# Reshaping a minibinder for a DUF6916 protein

The surface our binder covers is a stretch of strands, rich in hydrophobic side chains and bordered by polar loops, on a DUF6916 domain-containing protein from Xanthomonadales. The binder has 77 residues in three helices.

The target, possibly one domain of the protein: MGETAVPEFSLALFEPLLGQVFRIGDGPQAVDARLVEANNLREAQGMGRLSRQFSLLWLGPHEANLAQGIYRVSHPSLPPLELFLVCLGPVAEGMRYEAVFT

The starting binder: QSVYEVLRERLERIARNNPRVASLAHQFIARAEYLLDRLERARAAGSRGGRAEARELERDLERLYDSMRAFIREFGQ

In silico complex, binder last:
Amino acid sequence: MGETAVPEFSLALFEPLLGQVFRIGDGPQAVDARLVEANNLREAQGMGRLSRQFSLLWLGPHEANLAQGIYRVSHPSLPPLELFLVCLGPVAEGMRYEAVFT
Amino acid sequence: QSVYEVLRERLERIARNNPRVASLAHQFIARAEYLLDRLERARAAGSRGGRAEARELERDLERLYDSMRAFIREFGQ
Repeated sequence: MGETAVPEFSLALFEPLLGQVFRIGDGPQAVDARLVEANNLREAQGMGRLSRQFSLLWLGPHEANLAQGIYRVSHPSLPPLELFLVCLGPVAEGMRYEAVFT
Repeated sequence: QSVYEVLRERLERIARNNPRVASLAHQFIARAEYLLDRLERARAAGSRGGRAEARELERDLERLYDSMRAFIREFGQ
């Protein structure tokens, strides 16, 4: 066993959950949001560092506007996660939230 | 040493010293690397659109660095 932290998430973990609803938050401001994209970002990578970067995009209610921050994110098929989410703003279908991973 | 390099060094130290939050520290690093790669590409394009995107990415990085500093303040030395 190595002494360093191990990457916690992979794209393969989330791809089967595309289209499914996650809960973002655990208090009165919690929202339900649908996972709508799971993207491999490796091809945008530049300089000499190997990366397994990927992104997840959720679509939530239009009226919710969660500030950038750390949220508990849950789904019945996963243990609870803590994710740093950024709001990318609204589209016609709702409000977009993104997480990025290595 | 750049602002990001200082922050990354601190985040990696937190990840080593505080395994419970290591995933979050690495998520901050992942987003920074993603934004910096996009910024490099936007600047390299040399177009009006590329410069506009670069300015937006610079603002995004400032907000991210503020979030990193808050996290470091809570879990760092």

Nothing here is assayed: structures and binding effects alike are model predictions. Each candidate alters the template, our best design so far, and is compared with it. Changes always concern binder residues.

## Leucine 24 to glutamine, phenylalanine 28 to methionine

On helix 2, Leu24 rests against the target's Ile70, Glu82 and Leu83, and Phe28 against its Ile70 and Phe84. Good or bad for binding?

Very bad, the model predicts, and it cannot place the binder reliably. Adding polarity and removing a ring probably weakens this hydrophobic patch, though neither change can be blamed alone.

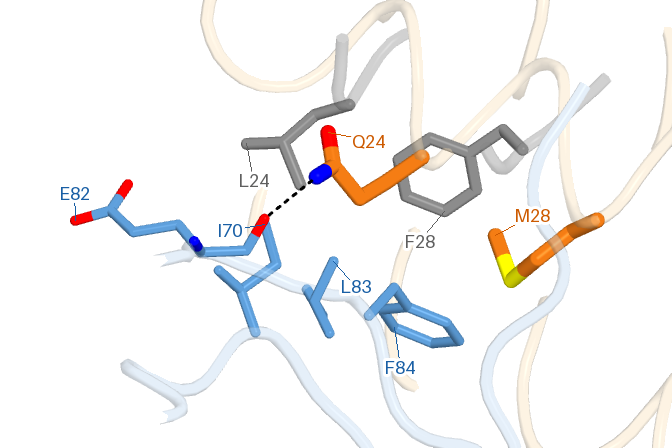
Leucine 24 to glutamine and phenylalanine 28 to methionine near Ile70, Leu83 and Phe84, with old side chains gray, new ones orange and target residues blue. Throughout, dashed lines are the polar contacts of just the one model drawn; a bond that most other predictions lack is treated as absent in the text.

## Glutamine 27 to lysine, glutamate 33 to arginine

Gln27 hydrogen-bonds to the target backbone at Glu82 and Phe84 and lies against Leu83 and Phe101. Glu33 grazes the target's Gln53. Up, down or flat?

Predicted binding is far down, with no dependable pose. Glutamine's amide both donates and accepts hydrogen bonds, which suits exposed backbone. Lysine only donates, a plausible source of the loss.

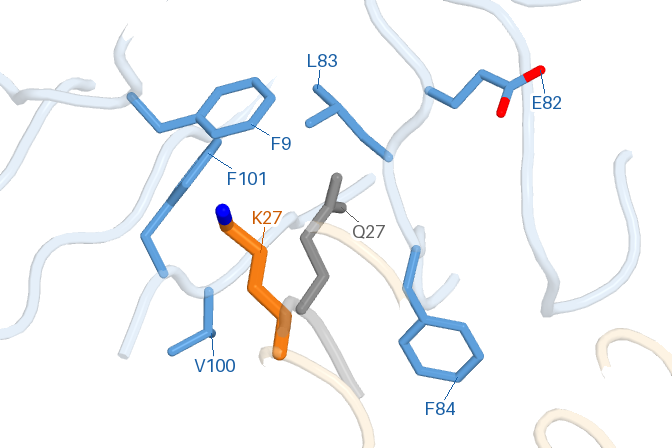
Glutamine 27 to lysine near the target's Glu82, Phe84 and Phe101.

## Arginine 63 to glutamate, leucine 64 to alanine

On helix 3, Arg63's backbone hydrogen-bonds to the target's Gln68, and Leu64 touches its Phe84. What happens to recognition?

It looks essentially the same in the model, so the template stays. The pose shifts: Glu63 only brushes Gln68 and Ala64 loses contact, while Asp37 meets the target's Leu50 and Arg8 leaves the like-charged target Arg49. Gains may offset losses.

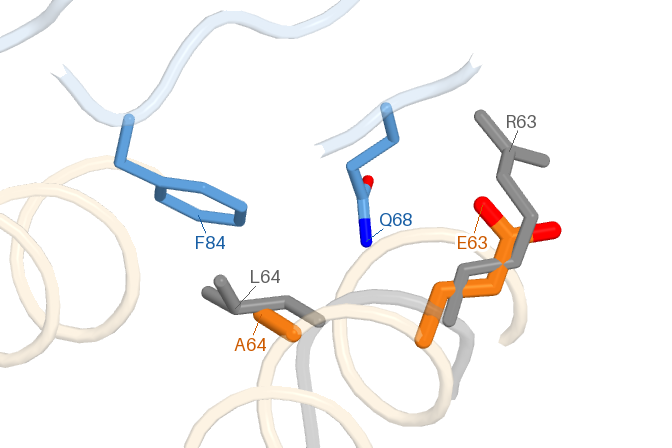
Arginine 63 to glutamate and leucine 64 to alanine beside the target's Gln68 and Phe84.

## Leucine 24 to tyrosine, tyrosine 34 to glutamate

Leu24 sits on the target's Ile70, Glu82 and Leu83, and Tyr34 covers its Leu41 and Val100. Do these changes help or hurt?

They hurt predicted binding badly, leaving the pose uncertain. Tyrosine may crowd position 24, and a charged glutamate may be poor cover for hydrophobic residues.

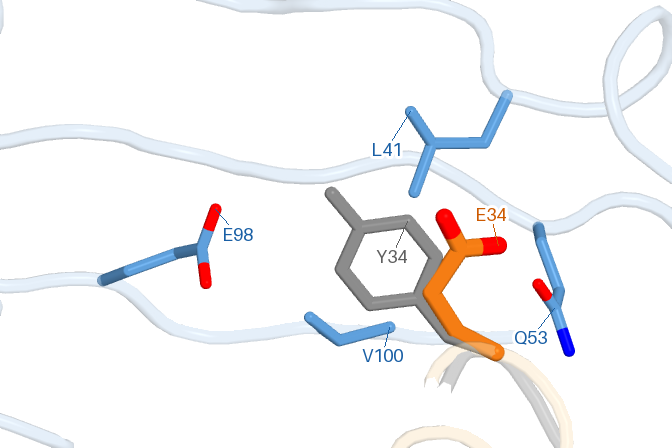
Tyrosine 34 to glutamate, overlaid on the template's pose, near the target's Leu41 and Val100.

## Aspartate 37 to arginine

Asp37, on helix 2, touches the target's Gln45. Does binding rise, fall or hold?

It falls steeply in the prediction, and no convincing pose emerges. That contact hardly explains so much, but a long, positive side chain might be unwelcome near the target loop carrying Arg49.

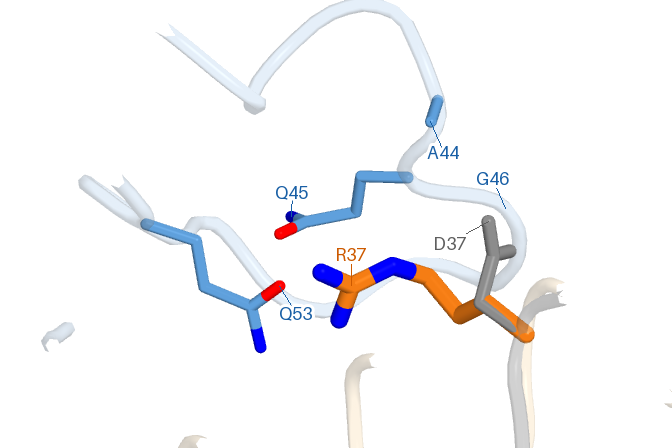
Aspartate 37 to arginine, overlaid on the template's pose, near the target's Ala44 and Gln45.

## Glutamine 27 to lysine, arginine 31 to methionine

Gln27 bonds to the target backbone. Arg31 lies across the target's Phe84, Val86 and Val100, and meets Glu98 through both a salt bridge and a bond to its backbone. How does recognition respond?

Predicted recognition suffers greatly, and the binder's placement is unclear. Methionine cannot replace arginine's polar bonds, but Lys27, shared with an earlier steep loss, could be enough.

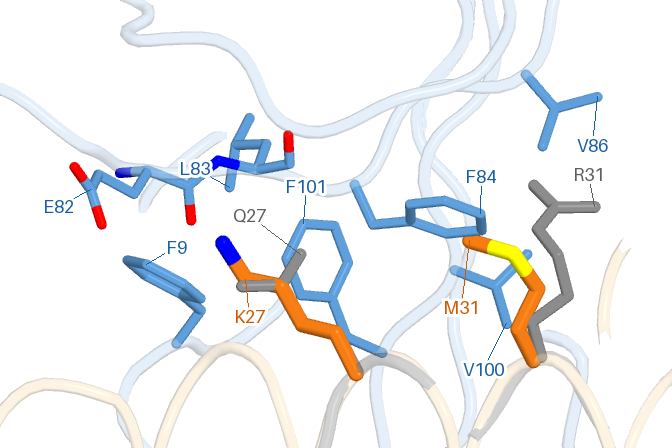
Glutamine 27 to lysine and arginine 31 to methionine, overlaid on the template's pose, near the target's Glu82, Phe84 and Val100.

## Alanine 22 to glycine, glutamate 40 to aspartate

Neither helix 2 residue keeps contact with the target. Good or bad for binding?

Very bad, by prediction, with no trustworthy pose. Contacts offer no explanation. Both replacements favor helices less, so helix 2 may be destabilized.

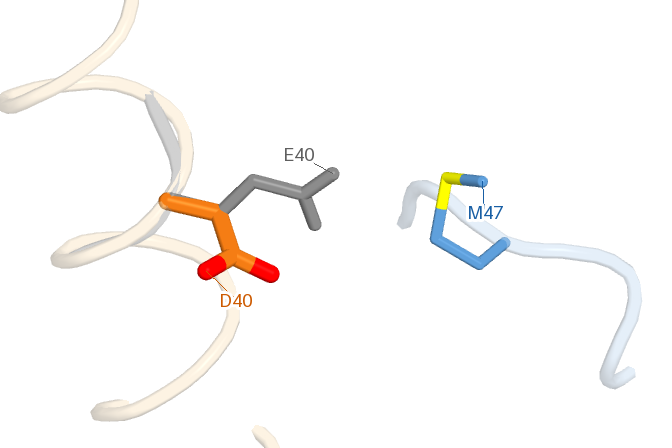
Glutamate 40 to aspartate, overlaid on the template's pose, near the target's Met47.

## Arginine 31 to glutamine, arginine 63 to glutamate

Arg31 spans the target's Phe84, Val86 and Val100 and pairs with its Glu98, while Arg63's backbone bonds to its Gln68. Up, down or flat?

Predicted binding is up, and this candidate becomes the template. Gln31 keeps Phe84 and Val100, Glu63 leans on Gln68, and Arg8 leaves the target's Arg49. The salt bridge at 31 appears dispensable. Reduced positive charge may help, but the credit cannot be divided.

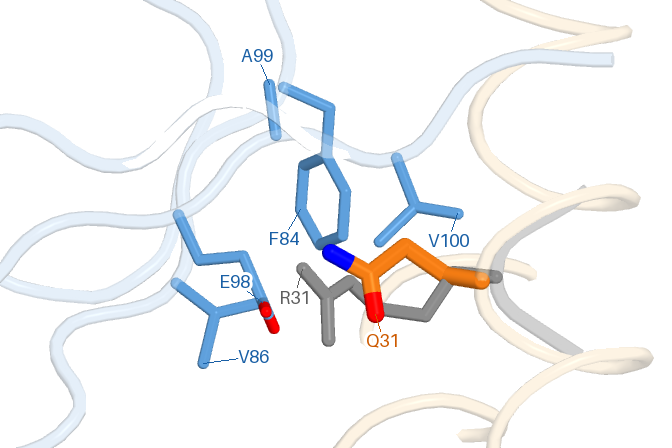
Arginine 31 to glutamine among the target's Phe84, Val86, Glu98 and Val100.

## Aspartate 60 to leucine

Asp60, on helix 3, has no lasting target contact. What would leucine do for recognition?

Little, the model suggests, and the template stays. Leu60 skims the target's Gln68, Val86, Cys87 and Leu88. Gln31 gains Val86, and Leu64's backbone bonds to Gln68 as Glu63 lets go, perhaps an even trade.

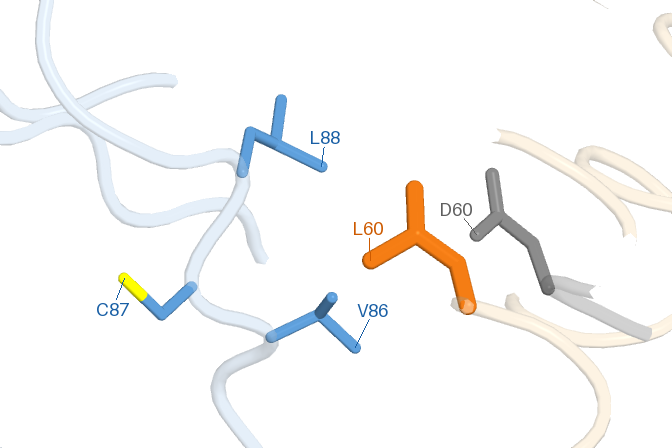
Aspartate 60 to leucine near the target's Val86, Cys87 and Leu88.

## Valine 3 to isoleucine, leucine 11 to methionine

Both lie on helix 1, out of contact with the target. Good or bad for binding?

Good, the model predicts, and both are carried forward. Neither new residue reaches the target, but Gln31 gains its Val86. Altered packing within the binder might be responsible.

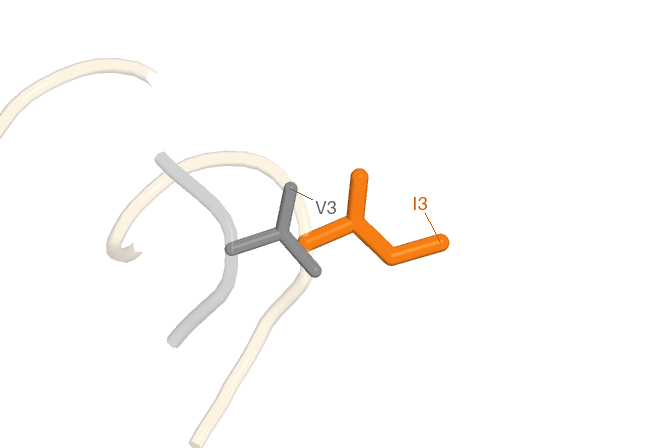
Valine 3 to isoleucine, with no target residue close enough to show.

## Leucine 24 to lysine, glutamine 27 to tryptophan

Leu24 still nestles against the target's Ile70, Glu82 and Leu83, and Gln27 bonds to its backbone at Glu82 and Phe84. Which way does binding move?

Far down, in the prediction, with no settled pose. Lysine brings charge to a hydrophobic patch, and bulky tryptophan cannot reproduce the amide's bonding. Either could be responsible.

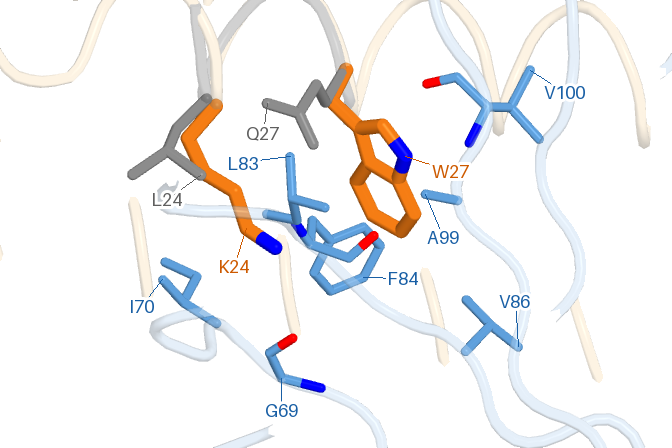
Leucine 24 to lysine and glutamine 27 to tryptophan, overlaid on the template's pose, near the target's Ile70, Leu83 and Phe84.

## Glutamine 31 to isoleucine, leucine 64 to asparagine

Gln31 touches the target's Phe84, Val86 and Val100 and now bonds to its Glu98 backbone. Leu64 also touches Phe84. How well does this candidate recognize the target?

Much less well, the model predicts, and its pose is doubtful. Isoleucine, like methionine, cannot make that side-chain bond. Alanine at 64 appeared tolerable, though asparagine is more polar and less suited to helices, so both changes remain suspects.

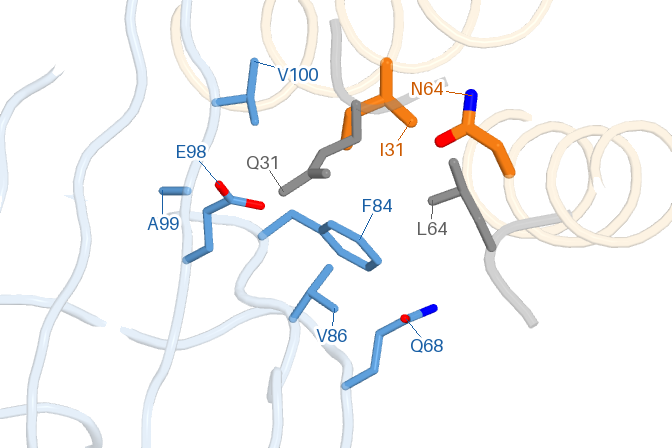
Glutamine 31 to isoleucine and leucine 64 to asparagine near the target's Gln68, Phe84 and Glu98.

## Phenylalanine 28 to tryptophan, serine 67 to tyrosine

Phe28 meets the target's Ile70 and Phe84. Ser67, on helix 3, touches that same Phe84 and hydrogen-bonds to Gln68. Good or bad for binding?

Very bad, as modelled, with no reliable placement. Enlarging both side chains probably overfills the space around Phe84.

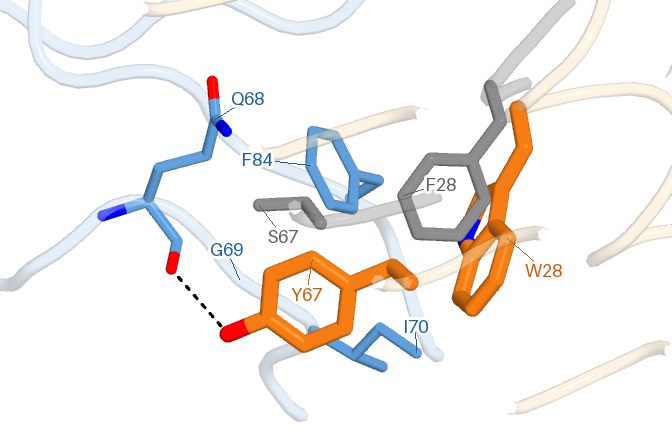
Phenylalanine 28 to tryptophan and serine 67 to tyrosine near the target's Gln68, Ile70 and Phe84.

## Aspartate 37 to glutamate

In this template, Asp37 has no persistent target contact. Up, down or flat?

Predicted binding is flat, and the template stays. Glu37 also stays clear of the target. Unlike arginine, it preserves the negative charge, which may be why it is tolerated.

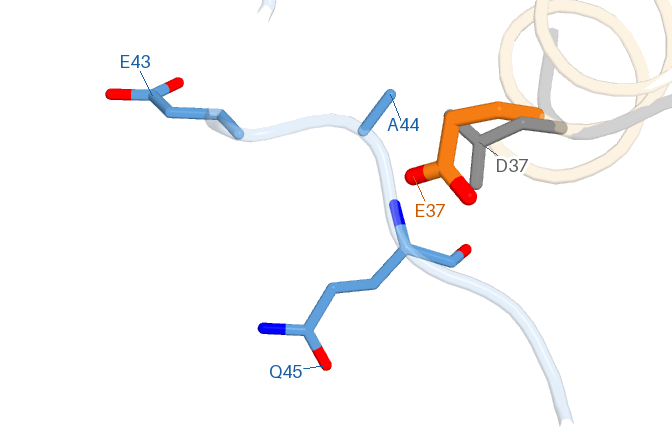
Aspartate 37 to glutamate near the target's Glu43, Ala44 and Gln45.

## Aspartate 60 to leucine, with Ile3 and Met11 present

Asp60 still lacks a target partner. How does leucine affect recognition in this setting?

Predicted recognition improves, giving a new template. Leu60 again skims the target's Gln68, Val86, Cys87 and Leu88, and Leu64's backbone takes over the bond to Gln68 from Glu63. Arg38 now forms a salt bridge with the target's Glu98. Leucine's value apparently depends on the surrounding design.

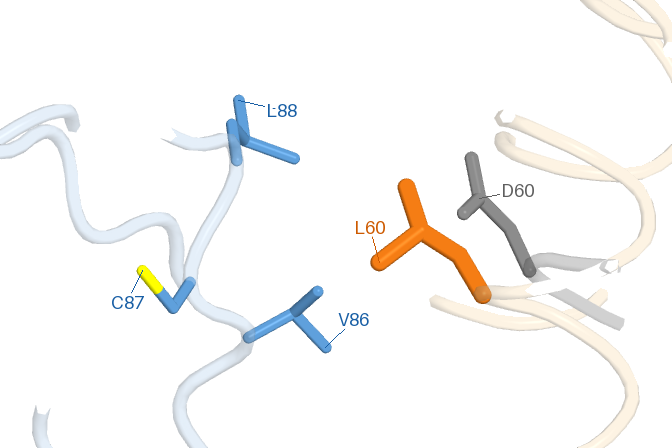
Aspartate 60 to leucine beside the target's Val86, Cys87 and Leu88.

## Arginine 38 to glutamine, glutamate 40 to histidine

On helix 2, Arg38 pairs with the target's Glu98, and Glu40 brushes its Arg49. Good or bad for binding?

Neither, by prediction, so the template stays. Both contacts disappear, which suggests that the new salt bridge contributes little.

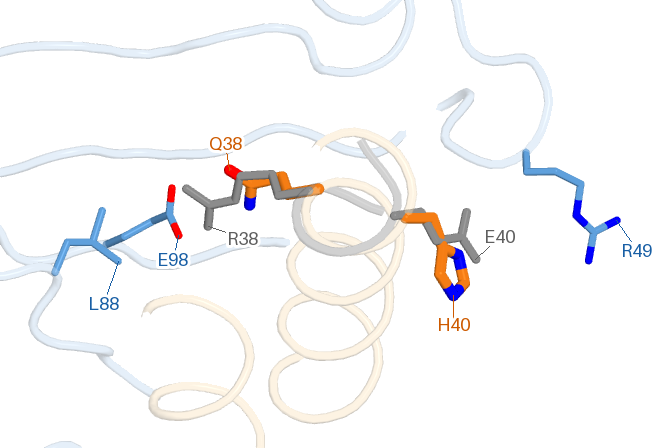
Arginine 38 to glutamine and glutamate 40 to histidine near the target's Arg49 and Glu98.

## Arginine 41 to asparagine, leucine 60 to tryptophan

Arg41, on helix 2, hydrogen-bonds to the target's Gln45, and Leu60 lightly touches its Gln68 and Val86 through Leu88. Up, down or flat?

Predicted binding is far down. Trp60 presses on Leu88, but Asn41 loses contact, and the Arg38 salt bridge and Leu64 backbone bond vanish. The large ring may disturb the fit, or the lost bond at 41 may matter.

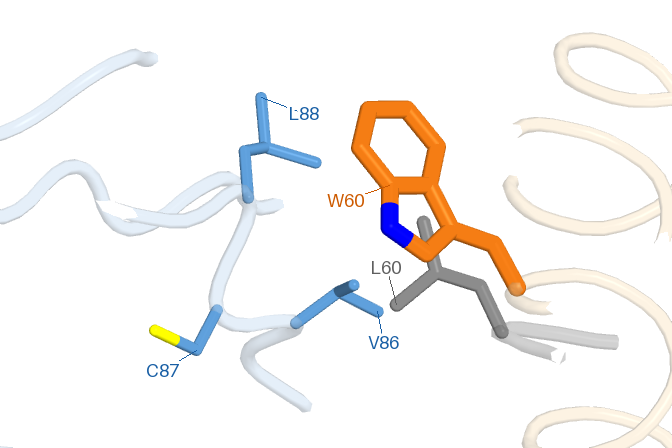
Leucine 60 to tryptophan beside the target's Val86, Cys87 and Leu88.

## Aspartate 37 to glutamate, glutamate 53 to alanine

Asp37 now grazes the target's Gln45, Met47 and Arg49, while Glu53, on helix 3, makes no regular contact. What becomes of recognition?

It improves in the model, and both changes are kept. Neither new residue holds the target, so contacts do not explain the gain. Glu37 alone was neutral on an earlier template, hinting at helix-favoring Ala53 or the combination.

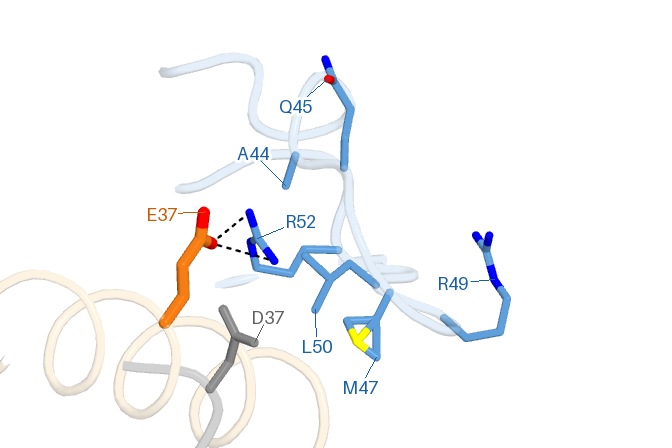
Aspartate 37 to glutamate near the target's Gln45, Met47 and Arg49.

## What the target wants

That candidate is the best overall, with a confidently modelled interface and predicted binding far better than the start. It carries Ile3, Met11, Gln31, Glu37, Ala53, Leu60 and Glu63.

Its sequence: QSIYEVLRERMERIARNNPRVASLAHQFIAQAEYLLERLERARAAGSRGGRAAARELERLLEELYDSMRAFIREFGQ

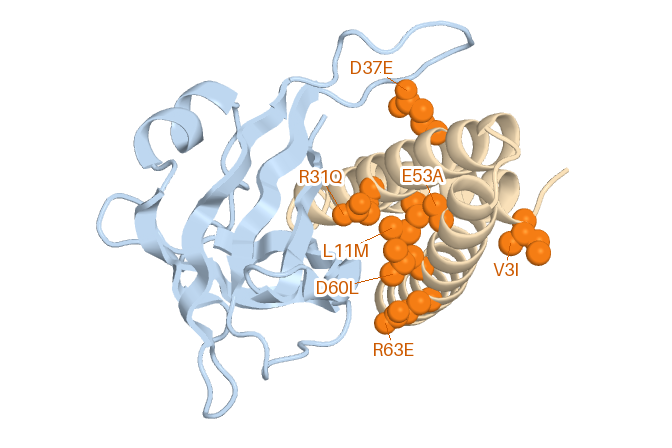
The final complex, with the target pale blue, the binder pale orange and changed side chains as orange spheres.

So what do the predictions favor? Helix 2 carries most of the interface. Leu24 and Phe28 cover the target's Ile70, Leu83 and Phe84, while Ala30 and Tyr34 cover the patch around its Val100. Glutamines at 27 and 31 combine packing with hydrogen bonds to the target backbone. Helix 3 adds a small, polar Ser67 at the target's Gln68, with Leu64 against Phe84 and Phe71 against Ile70.

At the rim, the predictions favor an acidic residue at 37 and, in the later designs, leucine at 60, while the salt bridge from 38 looks optional. They argue against arginine at 37 and, less firmly because those changes came in pairs, against added charge or bulk at the center, purely hydrophobic residues at 31, and helix-weakening changes in helix 2.